Reading a nanobody interface on a CpXC domain-containing protein

The surface this nanobody covers is a patch of strands, loops and the edge of a helix, where hydrophobic side chains lie among acidic ones. It belongs to a CpXC domain-containing protein from unclassified Elusimicrobiota. Every structure and binding outcome here is a computational prediction, and none comes from an assay.

Target sequence: MATKGVFRVECPHCGEGFDADFWTVVRGDRDHDVKELILSGEFDLLVCPHCEEMVQHEEPFLYIDPPKDLLAFVMPESYESDKEKWIARMNADYEPVKASLFAGQGLTAAPLYLFGLGQLSARLADDRDREEETEVMEFMAREEGLKLLPVNPVAARELDLPFSLPMPAGLFSRAAALKAAEGLFARNDALPRLKNLVGALKTGKDDTIPFVKI

Starting nanobody: EVQLLESGGGEVQPGGSLRLSCAASGFTVSSYIMSWYRQAPGKQREWVSIILVAGRTYYAESVKGRFTISRDNAKNTLYLQMSSLRAEDTAVYYCARLDAGGGNYRLDDPDYWGQGTLVTVKP

In silico complex, binder last:
Amino acid sequence: MATKGVFRVECPHCGEGFDADFWTVVRGDRDHDVKELILSGEFDLLVCPHCEEMVQHEEPFLYIDPPKDLLAFVMPESYESDKEKWIARMNADYEPVKASLFAGQGLTAAPLYLFGLGQLSARLADDRDREEETEVMEFMAREEGLKLLPVNPVAARELDLPFSLPMPAGLFSRAAALKAAEGLFARNDALPRLKNLVGALKTGKDDTIPFVKI
Amino acid sequence: EVQLLESGGGEVQPGGSLRLSCAASGFTVSSYIMSWYRQAPGKQREWVSIILVAGRTYYAESVKGRFTISRDNAKNTLYLQMSSLRAEDTAVYYCARLDAGGGNYRLDDPDYWGQGTLVTVKP
């Protein structure tokens, strides 16, 4: 559930101050409207009530997407010149709310510290591209009667893999996953993350798949 | 070719309601920042409301709580729902498209305008 605060903004066009609402906590898995504002670059746009010009204004906020193991402290770009101070402050603010925000959601990755909306929006766009490719792969897998296992989201980003992988029902082996992934790639060779998955499965030495989530 | 065609204007009593429509062609309404303006007799055109690409809305102080901007992407149409109308709301209402380029969004310089629709609130 998204949370808002009220912040004082000084208009760069007319110099008058005004109060504005800003999102302070955004749930990427629930607040789809707000996620679209971030992806569109409109999250930080306001209209000054005095001169009626558009104003870009940044405030710190927390972005959370537990299914994708993503926790990001997003700070104004100008804060980067003093980033050690701001990272320490955000960590101090985070600790008291950690348990309530994560209520058994399985967040395991270290928080990200992002300076400027652009760093977050680039990551979200990449996740969306990966998710879209994953959905195409999953559709093909279900047509073949394959099961789908979740890939660790951090590993998926690092190795540029889909968020899931195919596996025959009743099996759990790297060799079986490789054969399934190769079959899907032969059917659709325009899926670059599926290609990377095939490569990652080929380079394993034993029957384990270290990037599978549980 | 980009075209904006307003409709729904007319005469209404104080306290009444109207819904204005702006049918767009030549572009997708949901891909642009869209806005409403109005011009009362003898006055300069003034901004009324804006809807951003992602759907966030803003209103001029004089219409907050009474007017609602919205859009229907399937019909490629922008709306302005007006309620609790007052005599000072009498004006020609225009829809407009803002230029999305360059990151400097100017409310005083839309790139396309409609022809306008007259709203008259009778005393």

Residues are numbered sequentially along each chain, not by an antibody scheme. At the start, the binder's CDR2 loop meets target Glu42 and the strand from Leu45 to Val47, while CDR3 reaches target Met54. Each round makes one or more swaps in the incumbent, the best design so far, and is judged against it.

What does R56K + Y105G do to the starting design? The calculation strongly disfavors it. In CDR2, Arg56 rests against target Leu37 and hydrogen bonds to the Leu45 backbone, while Tyr105 in CDR3 covers target Leu45 and Met54. Lysine keeps the charge without arginine's branched head, and glycine removes the ring. No reliable binding mode emerges, and either swap could be responsible.

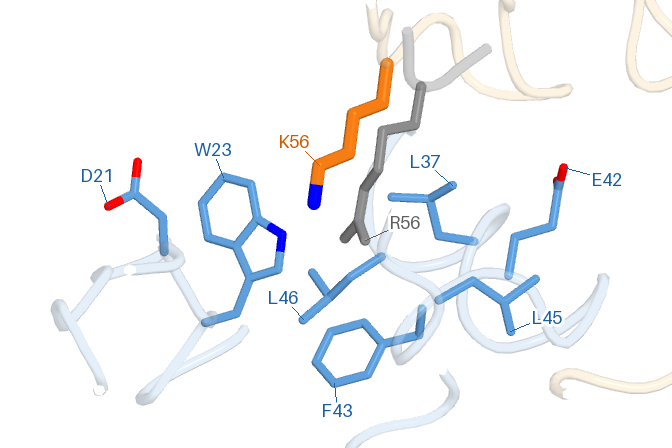
R56K is shown near target Leu37, Glu42 and Leu45, with the old side chain gray, the new one orange and target residues blue. Here and below, any dashes link polar atoms that lie close in one sampled model; only those that persist from model to model count as bonds in the text.

How does L52V fare in CDR2? It scores far below the incumbent. The binder's Leu52 lies against target Glu42, whereas the valine variant cannot be placed with confidence. Valine is also hydrophobic, but it is shorter and branches nearer the backbone, so it may fill this space poorly.

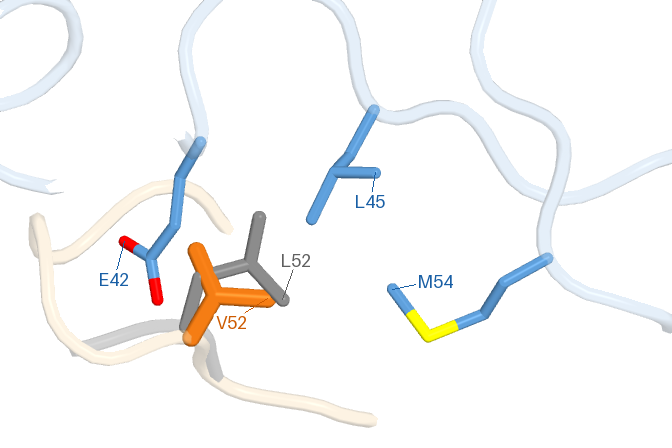
L52V is laid onto the earlier pose beside target Glu42, Leu45 and Met54.

What about Y58H + P110F? This pair is expected to reduce affinity sharply. Tyr58 in CDR2 contacts target Leu46 and Val47 and hydrogen bonds to the Leu45 backbone; Pro110 in CDR3 has no lasting contact. The variant's position is uncertain. A smaller, more polar ring may suit that hydrophobic strand badly, or replacing proline may reshape CDR3.

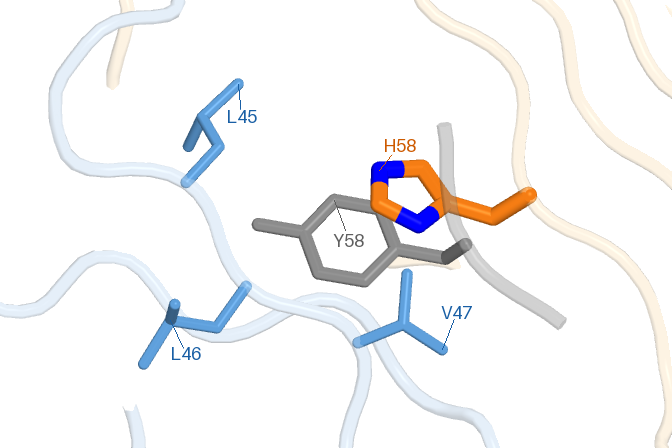
Y58H appears with target Leu45, Leu46 and Val47.

Where does L52R rank? Far below the incumbent. An arginine beside target Glu42 might seem to offer a salt bridge in place of leucine's packing, but no convincing complex forms. The binder may need a nonpolar fit against the glutamate here more than an opposite charge.

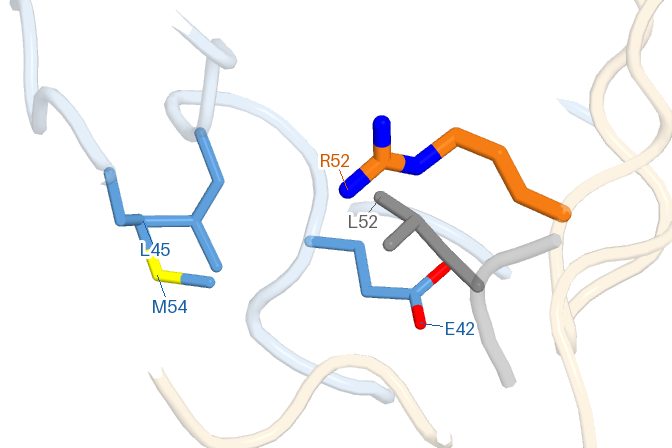
L52R is drawn with target Glu42, Leu45 and Met54.

What follows from Y58F? The calculation favors it, and it becomes the incumbent. Without its hydroxyl, the binder's ring loses the hydrogen bond to target Leu45 but stays against Leu46 and Val47. Elsewhere, binder Arg56 gains a hydrogen bond to the target Glu42 backbone and framework Glu61 meets target Pro49, while binder Val53 and Ala54 stop packing against target Glu42 and Glu36, respectively. The ring's hydrophobic contact appears to matter more than the hydroxyl's bond.

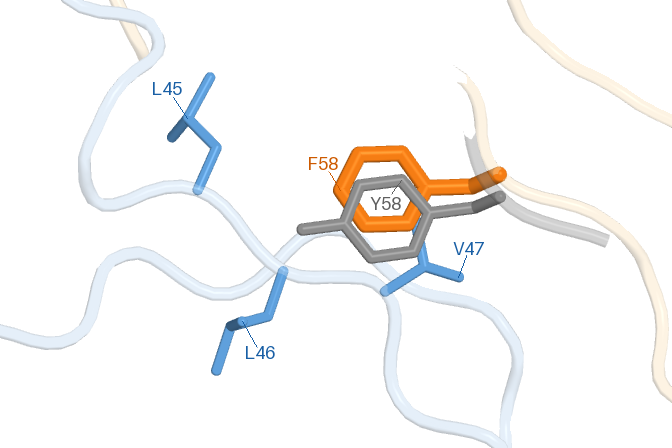
Y58F is shown beside target Leu45, Leu46 and Val47.

With Phe58 carried forward, what does F58P do? Predicted affinity falls steeply. The ring that covers target Leu46 and Val47 is gone, and the binder has no dependable placement. Proline offers less surface and constrains the backbone, either of which could account for the loss.

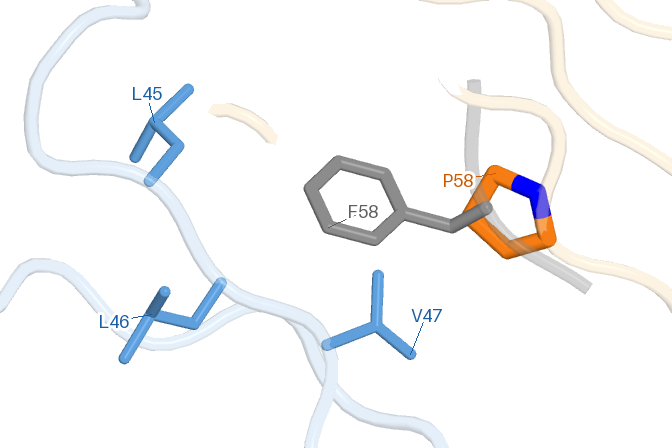
F58P is shown at target Leu45, Leu46 and Val47.

How does the calculation treat A54Y in CDR2? It heavily disfavors the swap. The binder's Ala54 sits against target Glu42 and hydrogen bonds to it through its own backbone. With tyrosine, the complex is no longer well defined, which suggests that this close approach leaves little room for a ring.

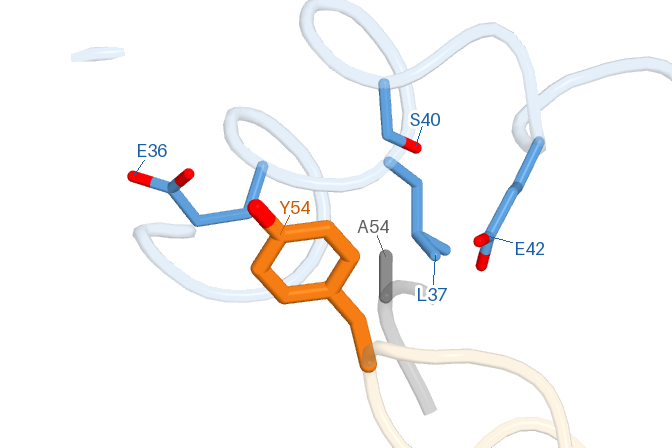
A54Y appears near target Glu36, Leu37, Ser40 and Glu42.

What happens with L52K + R56L? The pair scores far below the incumbent. Binder Leu52 now touches target Glu42 and Met54, and Arg56 hydrogen bonds to the target backbone at Glu42, Phe43 and Leu45. The swaps preserve CDR2's net charge, yet leave no credible pose. A leucine side chain cannot make arginine's bonds, and lysine brings charge to a packing position; both may contribute.

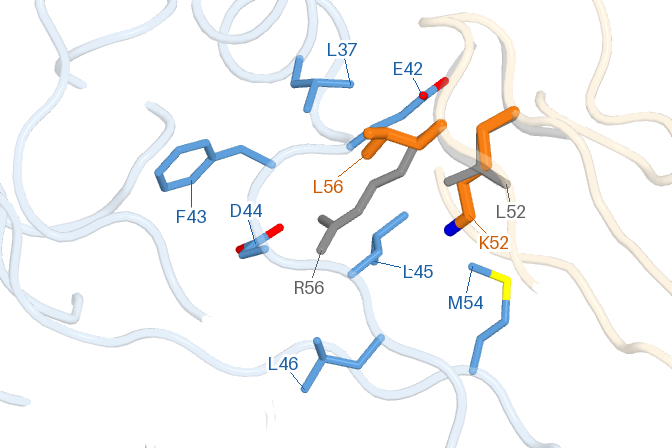
L52K + R56L is laid onto the earlier pose near target Leu37, Glu42, Leu45 and Met54.

And V53K + R56H, also in CDR2? A large drop in affinity is expected. The backbone of binder Val53 hydrogen bonds to target Glu42, which lysine could in principle do too, but histidine is probably too short to reproduce Arg56's bonds. The variant has no settled position, and the two effects cannot be separated.

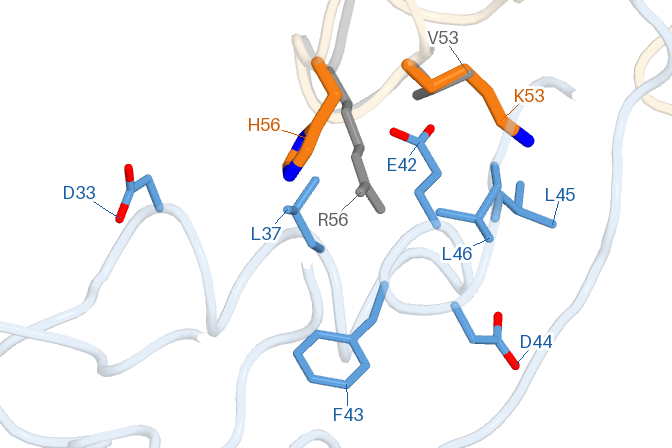
V53K + R56H is overlaid on the earlier pose with target Leu37, Glu42, Phe43 and Leu45.

What does L52F bring? It is strongly disfavored by the calculation. Leucine's contacts with target Glu42 and Met54 give way to an uncertain pose. Phenylalanine is nonpolar too, but broader and flat, so shape seems to count as well as hydrophobicity.

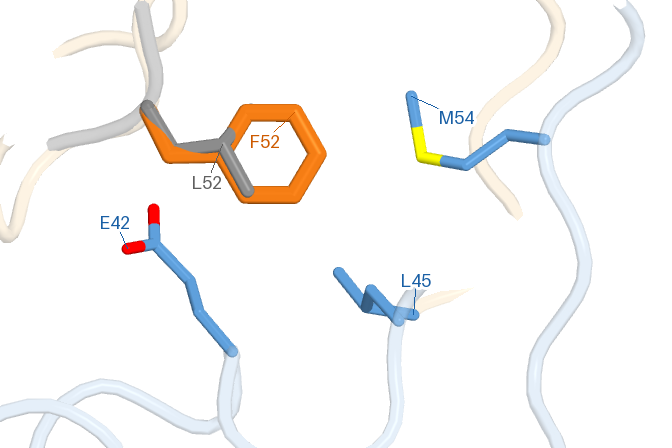
L52F is drawn beside target Glu42, Leu45 and Met54.

Over in CDR3, how does Y105L compare? It scores far lower. In the incumbent, Tyr105 only grazes target Met54, yet the leucine variant cannot be positioned reliably. So light a contact does not explain so large a loss.

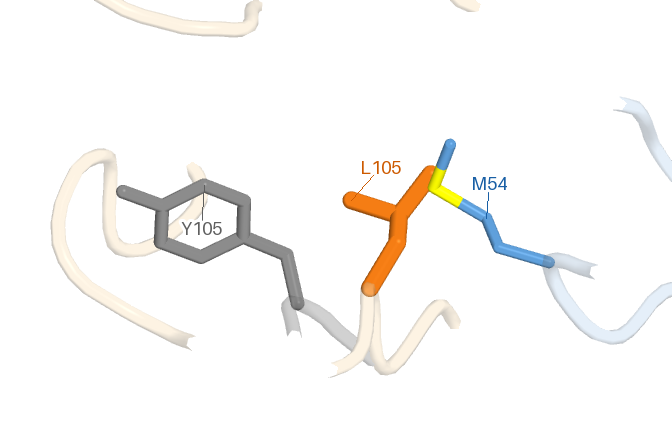
Y105L is laid onto the earlier pose next to target Met54.

What of the neighboring swap, R106Y? It scores below the incumbent, though the fall is less severe. Binder Arg106 brushes target Glu53, while tyrosine finds no consistent partner. Binder Tyr105 picks up target Gly41 and binder Asp108 is no longer close to the like-charged Glu53, but these changes do not make up the difference. A positive charge may be useful near this acidic surface.

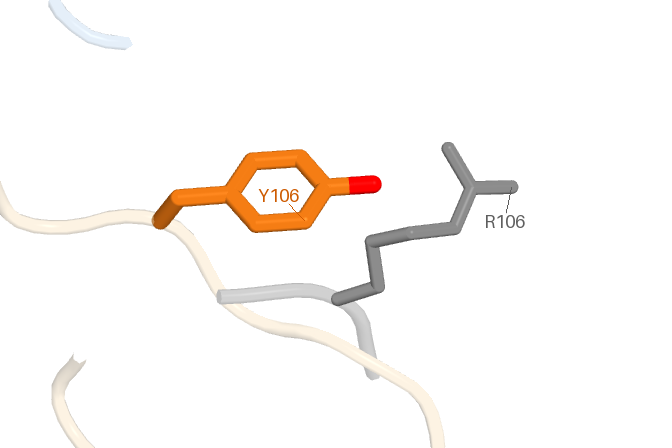
R106Y is shown with the old binder laid onto the new pose and no target residue close enough to draw.

How does A54R + D108N turn out? It is expected to reduce affinity greatly. Asparagine removes the binder's negative charge near target Glu53, while arginine puts a long side chain where alanine nestles against target Glu42. No clear binding mode results. Crowding at position 54 would fit the A54Y outcome, but this round isolates neither swap.

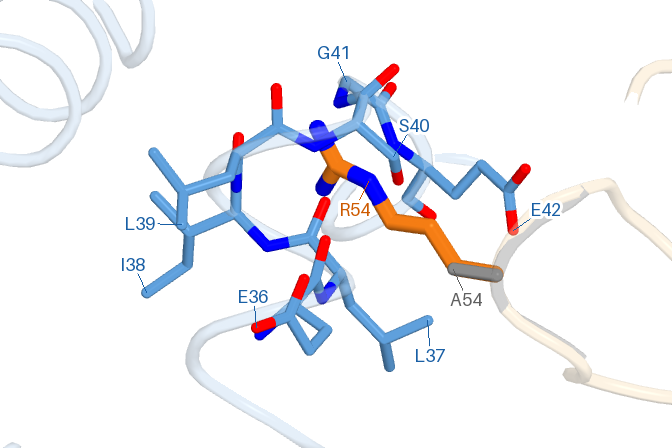
A54R is laid onto the earlier pose near target Glu36, Leu37, Ser40 and Glu42.

What is the effect of L52A? The variant falls far below the incumbent. Alanine removes most of the side chain that meets target Glu42 and Met54, and the pose becomes unreliable. With smaller, aromatic and charged replacements all disfavored, leucine's particular shape looks important.

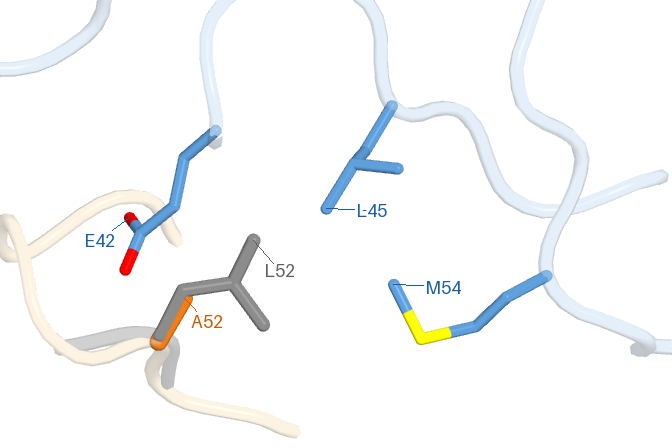
L52A is overlaid on the earlier pose with target Glu42, Leu45 and Met54.

What about L98R, at the base of CDR3? The calculation disfavors it by a wide margin. Binder Leu98 has no persistent contact with the target and the variant has no trustworthy pose, so contacts offer no explanation. The leucine might support the binder's own loop structure.

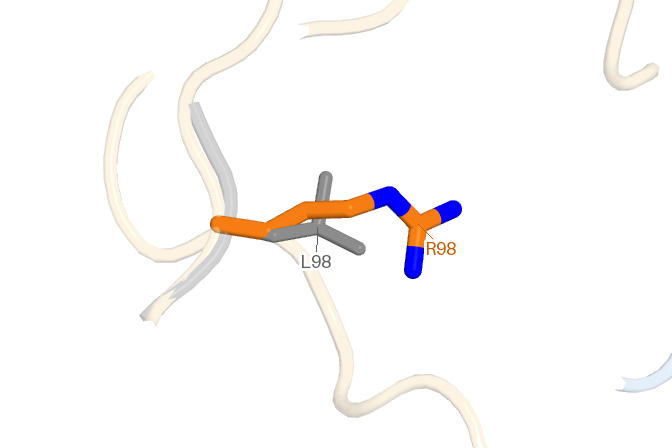
L98R is laid onto the earlier pose, with no target residue near enough to draw.

What comes of I33W + D109S? The pair is expected to enhance affinity greatly, and it joins Y58F in the new incumbent. Ile33 in CDR1 makes no regular contact, but Trp33 hydrogen bonds to target Glu42 and lies against Leu45 and Met54. An indole suits this mixed site, offering an NH to the acid and a broad face to the hydrophobic residues. Position 109 in CDR3 has no stable target contact before or after. Tryptophan is the visible explanation, although losing a negative charge may also help, and the credit belongs to the pair.

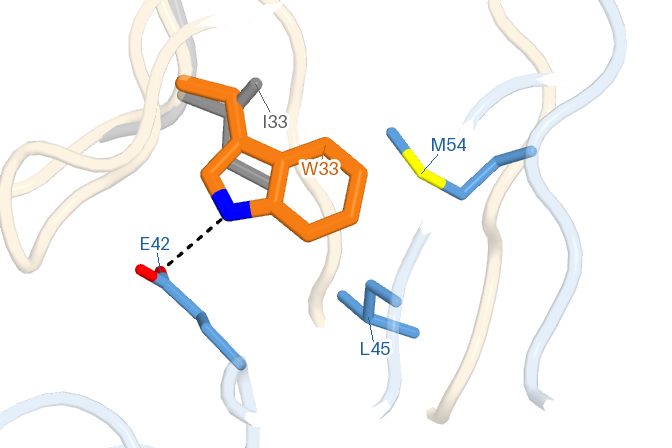
I33W is shown with target Glu42, Leu45 and Met54.

How does R56S + D108L compare with this incumbent? It scores far below. Binder Arg56 now rests against target Trp23 as well as Leu37, and still bonds to the target backbone. Serine is probably too short for that role, and the variant lacks a well-defined pose. Any benefit from removing binder Asp108's charge near target Glu53 is hidden in the combined result.

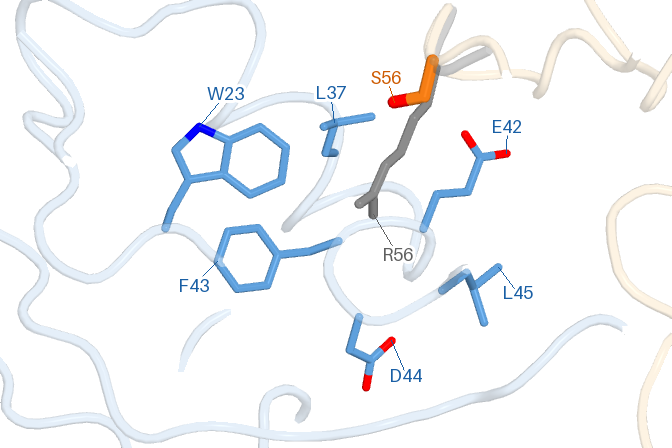
R56S is laid onto the earlier pose near target Trp23, Leu37, Glu42, Phe43 and Leu45.

The best design of the series carries I33W + Y58F + D109S. It scores far above the start, and its interface is predicted with moderate confidence.

Final nanobody: EVQLLESGGGEVQPGGSLRLSCAASGFTVSSYWMSWYRQAPGKQREWVSIILVAGRTFYAESVKGRFTISRDNAKNTLYLQMSSLRAEDTAVYYCARLDAGGGNYRLDSPDYWGQGTLVTVKP

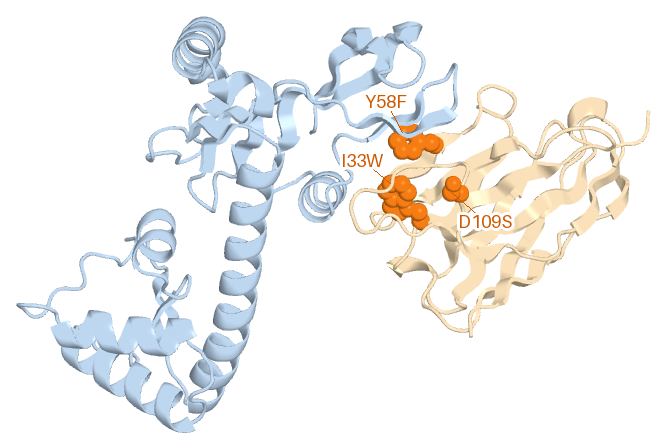
The final complex shows the target in pale blue and the binder in pale orange, with side chains that differ from the start as orange spheres.

The predictions favor a binder that surrounds target Glu42 with hydrogen bonds while covering the hydrophobic Leu45, Leu46, Val47 and Met54. In CDR2, that means leucine at 52, backbone bonds from 53 and 54 with a small side chain at 54, and phenylalanine at 58. Arginine at 56 reaches the target backbone and appears worth keeping, although it is replaced only in paired swaps. In CDR1, tryptophan at 33, favored together with serine at 109 in CDR3, spans the acidic and hydrophobic parts of the site. Framework Trp47 and Glu61 extend the contact, while in CDR3 Tyr105 covers target Leu45 and Met54 and Arg106 forms a salt bridge with target Glu53 in the final model.

The predictions argue against resizing or charging binder position 52, adding bulk at 54, placing proline at 58, and trading Tyr105 for leucine or Arg106 for tyrosine. They also argue against adding positive charge simply because the target is acidic: every variant that introduces arginine or lysine, including at the non-contacting Leu98, scores far below its incumbent.